Engineer: What is the target, and where does the binder sit?

Analyst: It is bacterial HisH, the glutamine-hydrolysing subunit of imidazole glycerol phosphate synthase. The binder, a nanobody, is modelled on a patch of helices, strands and a loop.

Engineer: The target sequence is: MIGIVDYGCGNLRSLENALEFLGLESRRVSAREDVLAMDRLILPGVGNFGHAGAELARRGLGASLRERAGLGRPLLGICLGMQLLFEGSEEAPETEGLGLLPGRSELFADPALKVPHMGWSAVEFGELSGAAYFVHSYFLPGLSGDRPAQVATARYGRPFLAGFRSGSLAGFQFHPEKSGAYGLNLLKEALAWS

The starting nanobody, numbered sequentially rather than by an antibody scheme, is: QVQLVESGGGLVQAGGSLRLSCAASGSIPIVFMAGWYRQAPGKQRELVAVILSDGSIGYADSVKGRFTLSRDNAKNTVYLQMNSLKPEDTAVYYCNVDSIDDYWGQGTQVTVSS

Folding the sequences together gives this model.
């Protein structure tokens, strides 16, 4: 069973439609018991990092997600949900992320760039490559540390972390549910990762 | 603001055909996925056929080989040709367009008599 974390910060319908296209059942989850019990779990998100972090904390879901990760159970973050897996963001300096990975997201600061980064960019993730849809103002520069990881890097004025797989944690800065067959194939693959 | 208008539903004998149309009442800026879902009485809504932003088309296993999804971008319209209809195909058929916003039609009834 695939869970989608519902904490009031995301448009879950597009993700549910994508999973249905892939022939995959899903359930919206908002309680600790379900966060721990789902075979696969997606942390989605759009909008403000500070608001999303506060909503996770208020609902006790931050603690539940950290507990799940400590058990080595799969967790996939999408867009803001990927950024929430890290320590924090320049978007909301006083709000902590889940702290499962080192680093903080940073604003695209080059005045020649349109912000948010919005549109289609090429992504290579393992053996799969294609165009993916991005819409974000903040980015992770990379995945730091000594742990083994598979990473995808994209460029928007500078290189940034487009996606990763590190142990039971995975993330996509782009929206795989909005990225055509490439995004849907990646989503299906990520949901099959150990 | 933007509305999806389905047409082409109705009553048909088993083995017959229908063609559903879905037209948008205005401009939809970006289409990530578009197509048809259906809901029979007492059942959950299920995917029937969808076209992705890259033109790839997916079908539910129950309709493969019988239904054909097509798109006319000039008319901003999505079509579902339904052949070899079965009583099991009886449902309300909904048009969906996944864009920046998620758009759903009001539904059109398809009834297949044995």
């Amino acid at each position: 069973m695939i869970g989608i974390v519902d904490y009031g910060c995301g448009n879950l319908r597009s993700l549910e439609n994508a999973l249905e296209f892939l022939g995959l059942e899903s359930r919206r989850v908002s309680a600790r018991e379900d966060v721990l019990a789902m075979d696969r779990l997606i942390l989605p998100g759009v909008g403000n990092f500070g608001h999303a972090g506060a909503e996770l904390a208020r609902r006790g879901l931050g603690a539940s997600l950290r507990e799940r990760a400590g058990l080595g159970r799969p967790l996939l973050g999408i867009c803001l949900g990927m950024q929430l897996l890290f320590e924090g963001s320049e978007e909301a300096p006083e709000t902590e992320g889940l702290g499962l990975l080192p680093g903080r997201s940073e604003l695209f600061a080059d005045p020649a760039l349109k912000v948010p980064h919005m549109g289609w960019s090429a992504v290579e993730f393992g053996e799969l490559s294609g165009a993916a849809y991005f819409v974000h103002s903040y980015f992770l520069p990379g995945l730091s540390g000594d742990r083994p990881a598979q990473v995808a890097t994209a460029r928007y004025g500078r290189p940034f972390l487009a996606g990763f797989r590190s142990g039971s944690l995975a993330g996509f800065q782009f929206h795989p549910e909005k990225s055509g067959a490439y995004g849907l194939n990646l989503l299906k693959e990520a949901l099959a990762w150990s | 603001q933007v509305q999806l208008v389905e047409s082409g539903g109705g009553l048909v004998q088993a083995g017959g055909s229908l063609r559903l149309s879905c037209a948008a009442s205005g401009s939809i800026p970006i289409v990530f996925m578009a197509g048809w879902y259906r809901q029979a009485p007492g059942k959950q809504r299920e995917l029937v056929a969808v076209i992705l932003s890259d033109g790839s088309i997916g079908y539910a296993d129950s309709v493969k080989g019988r239904f054909t999804l097509s798109r006319d971008n000039a008319k901003n319209t999505v079509y579902l040709q339904m052949n070899s209809l079965k009583p099991e195909d009886t449902a309300v058929y909904y048009c969906n367009v996944d864009s920046i916003d998620d758009y759903w039609g009001q539904g059109t009834q398809v009834t297949v008599s044995s």

Analyst: All structures here, and all verdicts on whether binding rises, falls or holds, come from computation rather than measurement. Mutations are always in the binder, and the parent sequence is the best design so far.

Engineer: Might a mutant with V to A at position 50 and S to W at position 53 be expected to bind more poorly?

Analyst: No, it should bind better, and it becomes the parent sequence. In CDR2, the smaller A50 still rests against target F21. W53 keeps the serine's contact with target W120 and also reaches S179. A broad ring plausibly suits that aromatic neighbour, but this pair cannot tell us which mutation helps.

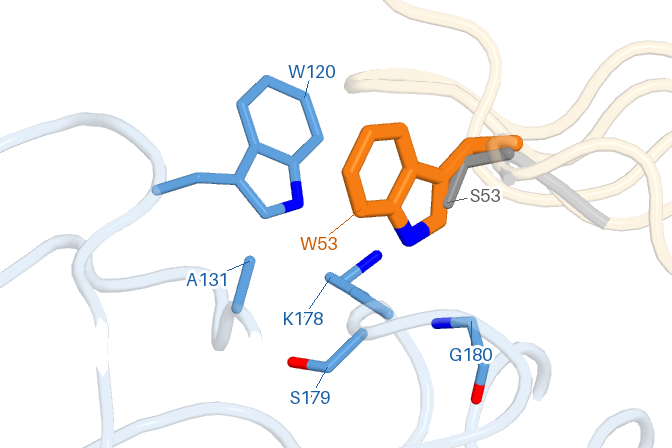
S to W at position 53 near target W120 and S179, with the old side chain gray, the new one orange and target residues blue. These views use one predicted model apiece and draw its polar contacts as dashes; the text follows the consensus of the predictions, so the two can differ.

Engineer: My colleague thinks L to V at position 52 weakens binding. Is that true?

Analyst: The prediction agrees with your colleague. L52, in CDR2, spans target F21, G180 and L184. Valine is one carbon shorter and loses L184, while binder M33 also loses target N17. This hydrophobic patch seems to need leucine's reach.

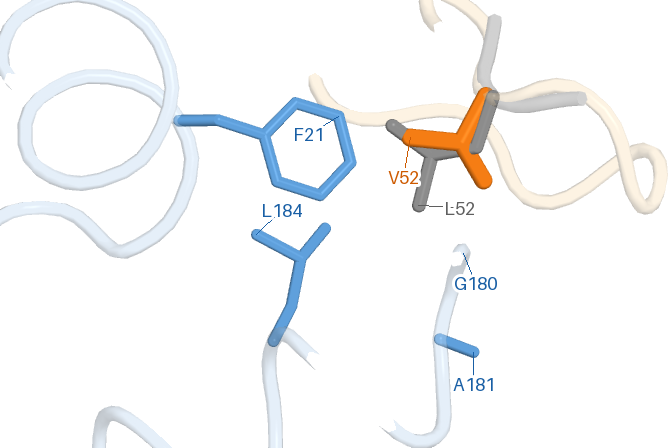
L to V at position 52, with target F21, G180, A181 and L184.

Engineer: Do G to D at position 58 and D to P at position 102 make the association less stable?

Analyst: Yes, far less stable by prediction, with no reliable placement of the binder. In the parent sequence, G58 in CDR2 grazes target F21, and D102 in CDR3 forms a salt bridge with target R13. A charge beside a hydrophobic ring could hurt, as could trading an acid for rigid proline.

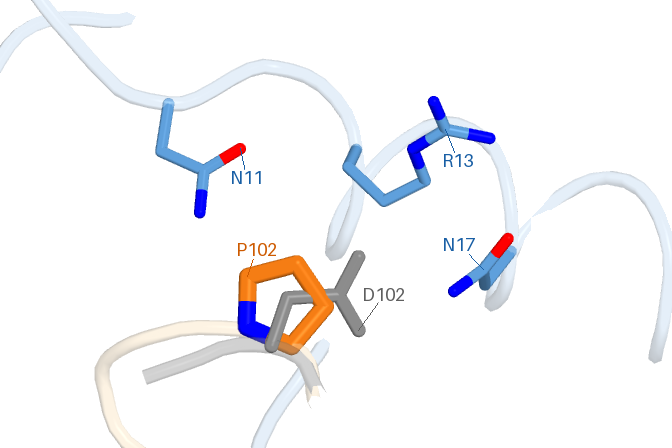
D to P at position 102, laid onto the parent's pose near target N11, R13 and N17.

Engineer: Might I to L at position 30 with D to Y at position 54 bind more poorly?

Analyst: Yes, much poorer binding is expected, and the docking is uncertain. I30, in CDR1, normally lies against target W120 and Y133. D54, in CDR2, touches target G180 and hydrogen-bonds to the backbone of A181. A bulky tyrosine probably cannot reproduce that bond, though the reshaped side chain at 30 may also matter.

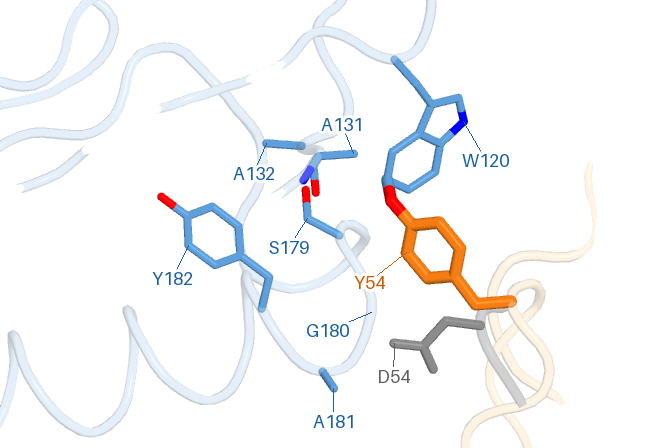
D to Y at position 54, with target residues including G180, A181 and Y182.

Engineer: Is my colleague right that I to V at position 57 with S to P at position 99 binds worse?

Analyst: Yes, far worse in the prediction, with no trustworthy pose. I57 in CDR2 only brushes target F21, and S99 in CDR3 only brushes K178, so contacts explain little. Proline might distort the loop next to binder D98, which engages target S14 and K178.

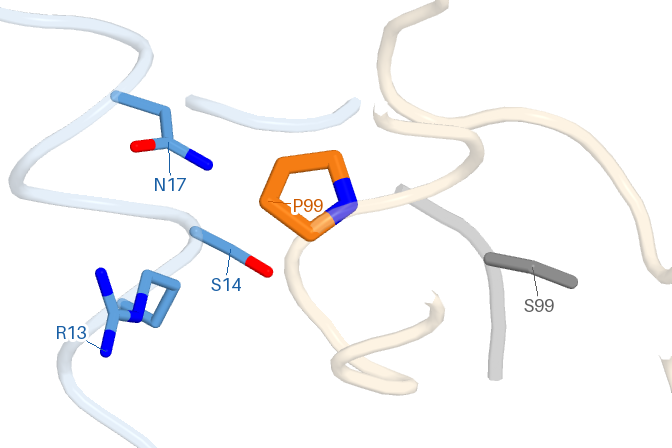
S to P at position 99, laid onto the parent's pose near target R13, S14 and N17.

Engineer: Does W to L at position 53 destabilize the complex?

Analyst: Yes, it is predicted to be less stable. Leucine keeps target W120 but loses S179, and binder D54 slips off G180. New contacts from binder L52 to A181 and S99 to K178 apparently do not compensate. Tryptophan's larger face seems to cover this spot better.

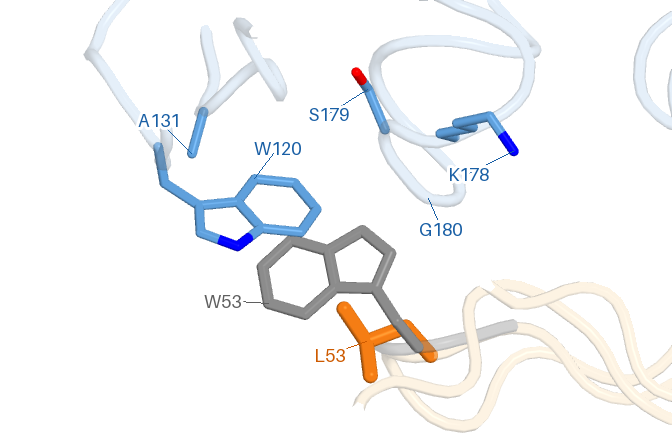
W to L at position 53, with target W120, S179 and G180.

Engineer: Might F to V at position 32 be expected to bind more poorly?

Analyst: Yes, far more poorly, and the model no longer settles on a pose. F32, in CDR1, nestles against target W120, Y133 and K178. Valine is hydrophobic too, but probably too short to bridge two rings and a lysine chain.

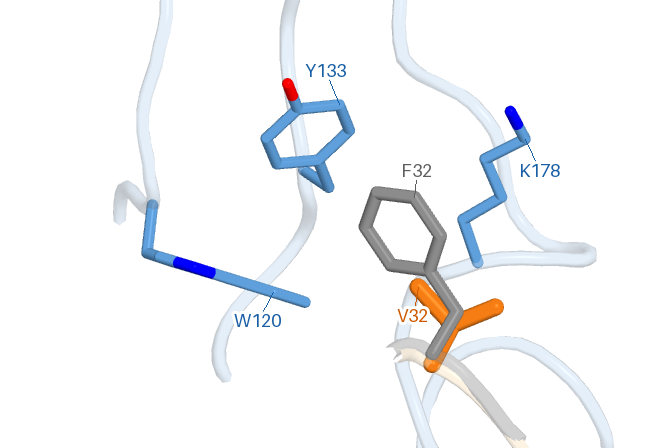
F to V at position 32, with target W120, Y133 and K178.

Engineer: My colleague expects weaker binding from W to T at position 53 with S to W at position 56. Do you agree?

Analyst: No, predicted binding is comparable, and the parent sequence stays. T53 keeps target W120 but gives up S179. In CDR2, S56 hardly reaches target A181, whereas W56 contacts both A181 and F21. Binder D54 also gains packing against A181. A gain may offset a loss, but neither mutation is isolated.

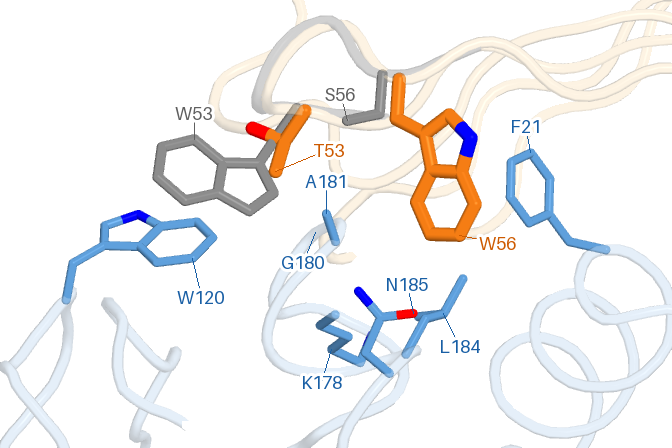
W to T at position 53 and S to W at position 56, with target F21, W120 and A181.

Engineer: Does S to V at position 56 make the association less stable?

Analyst: No, it is predicted to become more stable, and this mutant is the new parent sequence, carrying A50, W53 and V56. Valine turns a glancing touch on target A181 into real packing. A compact nonpolar side chain plausibly suits alanine's methyl group better than a hydroxyl does.

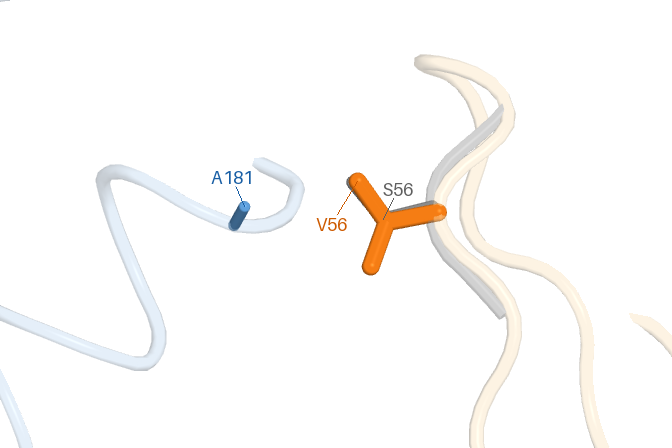
S to V at position 56, beside target A181.

Engineer: Might F to D at position 32 with S to Q at position 99 bind more poorly?

Analyst: Yes, far poorer binding is expected, without a dependable pose. The ring that meets target W120, Y133 and K178 gives way to a small acid. S99 has only marginal contact with K178, so I suspect position 32, though the pair cannot establish that.

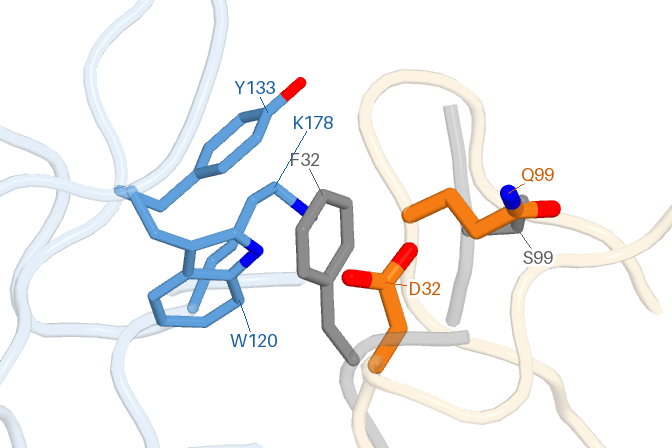
F to D at position 32 and S to Q at position 99, with target W120, Y133 and K178.

Engineer: Is it true, as my colleague thinks, that G to F at position 58 with D to Y at position 102 binds worse?

Analyst: Yes, the predicted drop is large, although both rings find partners. The old residues scarcely touch the target here, while F58 meets F21 and L184, and Y102 lies against R13 and hydrogen-bonds to N17. However, binder M33, L47 and L52 lose their packing on N17, E20 and L184, respectively. The added bulk may displace better contacts.

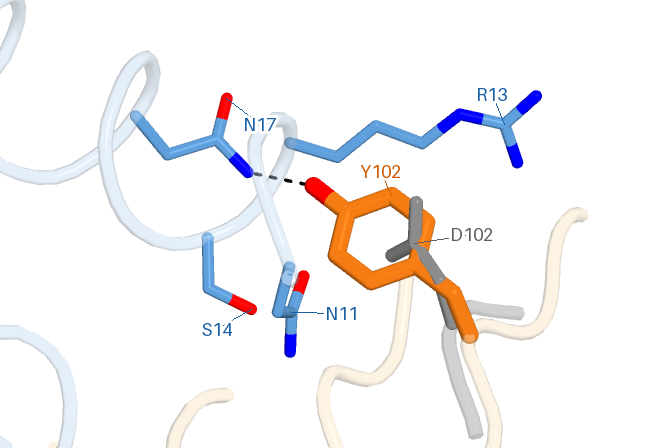
D to Y at position 102, with target R13, S14 and N17.

Engineer: Does F to D at position 32 alone destabilize the complex?

Analyst: Yes, severely in the prediction, and again the binder has no convincing placement. This mutation is therefore damaging without the glutamine at 99. An acid might seem a good partner for target K178, but it cannot replace a ring's packing against W120 and Y133.

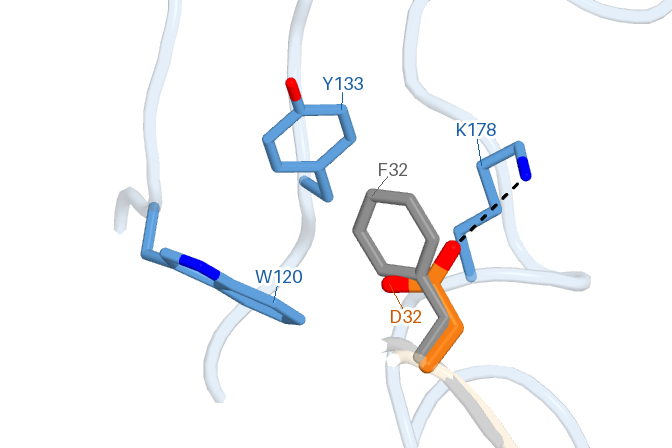
F to D at position 32, with target W120, Y133 and K178.

Engineer: Might F to M at position 32 bind more poorly?

Analyst: Yes, poorer binding is expected, though the fall is smaller than with valine or aspartate. Methionine still reaches target Y133 and K178 but loses W120, while binder S99 and D102 pick up contacts with K178 and R13. A long, flexible side chain seems to replace the ring only partly.

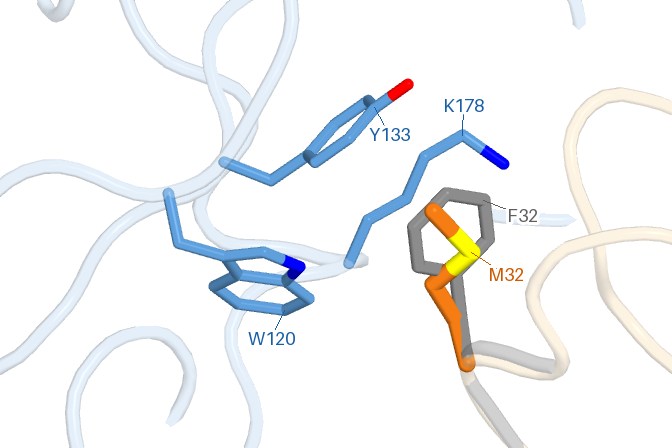
F to M at position 32, with target W120, Y133 and K178.

Engineer: My colleague says W to L at position 53 with D to Y at position 54 weakens binding. Is that so?

Analyst: Yes, predicted binding is far weaker, with no credible pose. The pair removes the ring against target W120 and S179 and the acid bonded to the A181 backbone. L53 alone costs less in the earlier parent sequence, which casts suspicion on Y54.

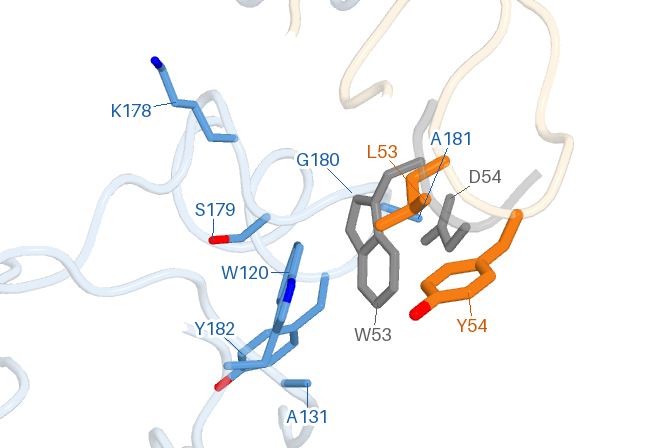
W to L at position 53 and D to Y at position 54, with target W120, S179, G180 and A181.

Engineer: Do W to Y at position 53 and G to L at position 58 make the association less stable?

Analyst: Yes, much less stable by prediction. Y53 keeps target W120 and S179 and adds G180, L58 presses on F21, and binder D102 forms a salt bridge with R13. But framework L47 loses its backbone hydrogen bond and packing with target E20, and binder L52 loses F21. Crowding at 58 is plausible, since every mutant replacing that glycine fares badly, though each carries a second mutation.

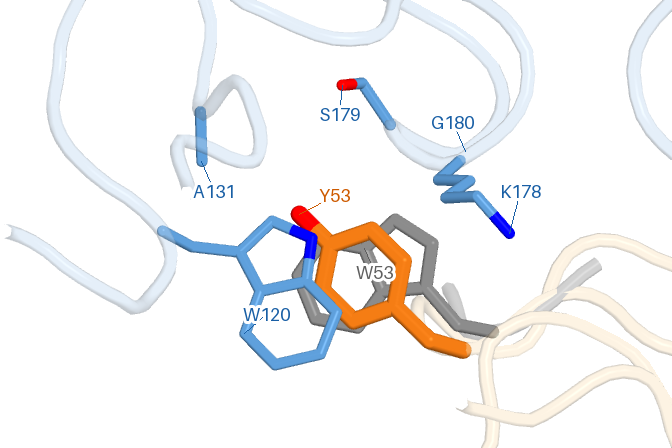
W to Y at position 53, with target W120, S179 and G180.

Engineer: Might V to Y at position 56 be expected to bind more poorly?

Analyst: Yes, it should bind worse. Tyrosine keeps target A181 and adds F21, but binder D98 loses its salt bridge with K178 while D102 gains one with R13. The ring may shift the binder unfavorably. Size alone is an uncertain explanation, since W56 is tolerated alongside T53.

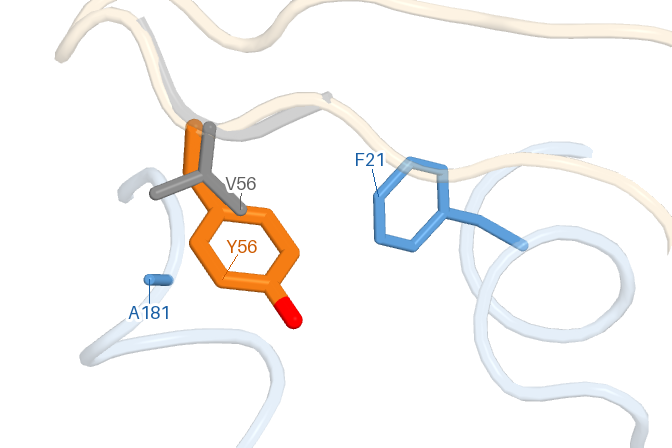
V to Y at position 56, with target F21 and A181.

Engineer: Is my colleague right that F to Y at position 32 binds worse than the parent sequence?

Analyst: Yes, according to the prediction. Y32 keeps target W120, Y133 and K178 and even hydrogen-bonds to Y133. Yet binder I30 loses Y133, and the D98 salt bridge to K178 again gives way to one between D102 and R13. Making room for the hydroxyl may disturb its neighbours.

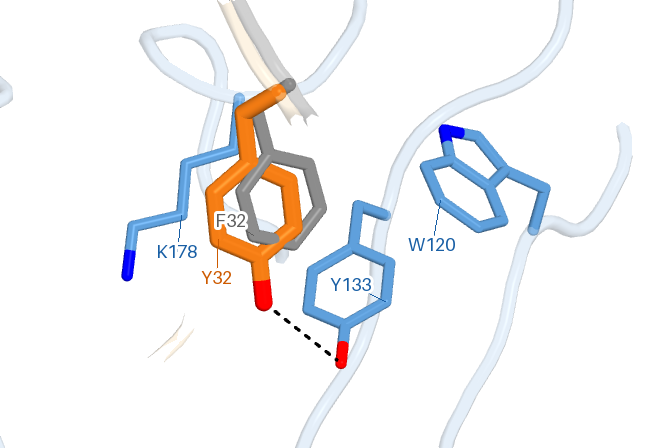
F to Y at position 32, with target W120, Y133 and K178.

Engineer: Does A to V at position 50 destabilize the complex?

Analyst: Yes, this reversion is predicted to be less stable. Both residues touch target F21, but with valine, binder M33 and framework Y37 lose their contacts with N17, while D102 gains packing on R13. Alanine probably lets the binder sit closer to that helix, suggesting it contributes to the first mutant's gain.

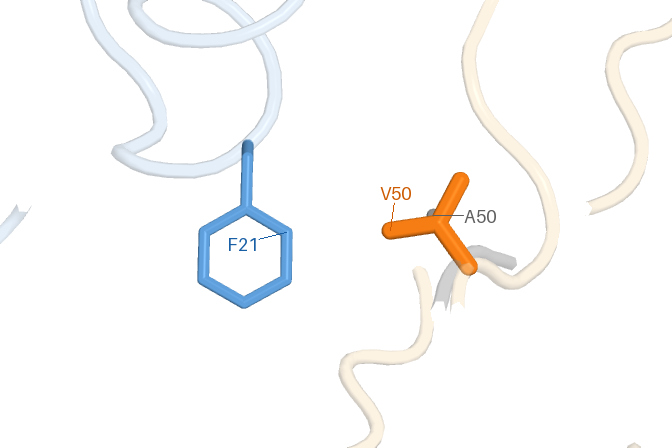
A to V at position 50, beside target F21.

Engineer: Which design is best overall?

Analyst: The one carrying A50, W53 and V56. It is predicted to bind far better than the start, with a confidently modelled interface. Its sequence is: QVQLVESGGGLVQAGGSLRLSCAASGSIPIVFMAGWYRQAPGKQRELVAAILWDGVIGYADSVKGRFTLSRDNAKNTVYLQMNSLKPEDTAVYYCNVDSIDDYWGQGTQVTVSS

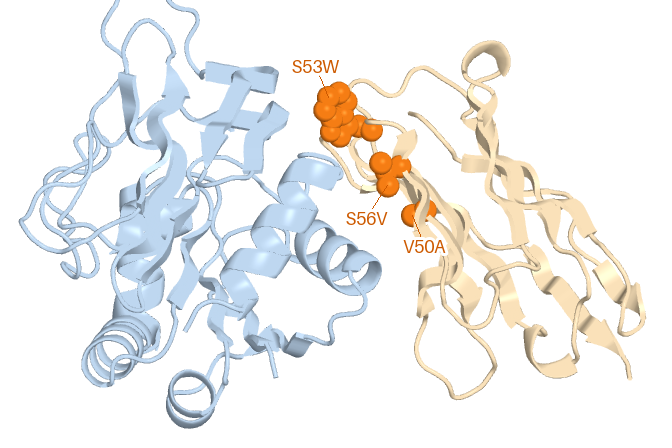
The whole final complex, with the target pale blue, the binder pale orange and side chains differing from the start as orange spheres.

Engineer: What does this target want from a binder?

Analyst: The predictions favor phenylalanine at 32 against target W120, Y133 and K178, with I30 alongside and tryptophan at 53 covering W120 and S179. Around target F21, A181 and L184, they favor fitted nonpolar side chains: small alanine at 50, longer leucine at 52 and compact valine at 56. The modelled polar anchors run from binder D54 to the A181 backbone, D98 to S14 and K178, Y37 to N17, and the L47 backbone to E20.

They disfavor shrinking, charging or hydroxylating the side chain at 32. On evidence from paired mutations only, they also argue against replacing G58, or placing tyrosine at 54 or proline at 99 or 102. Above all, avoid extra contacts that come at the cost of these anchors.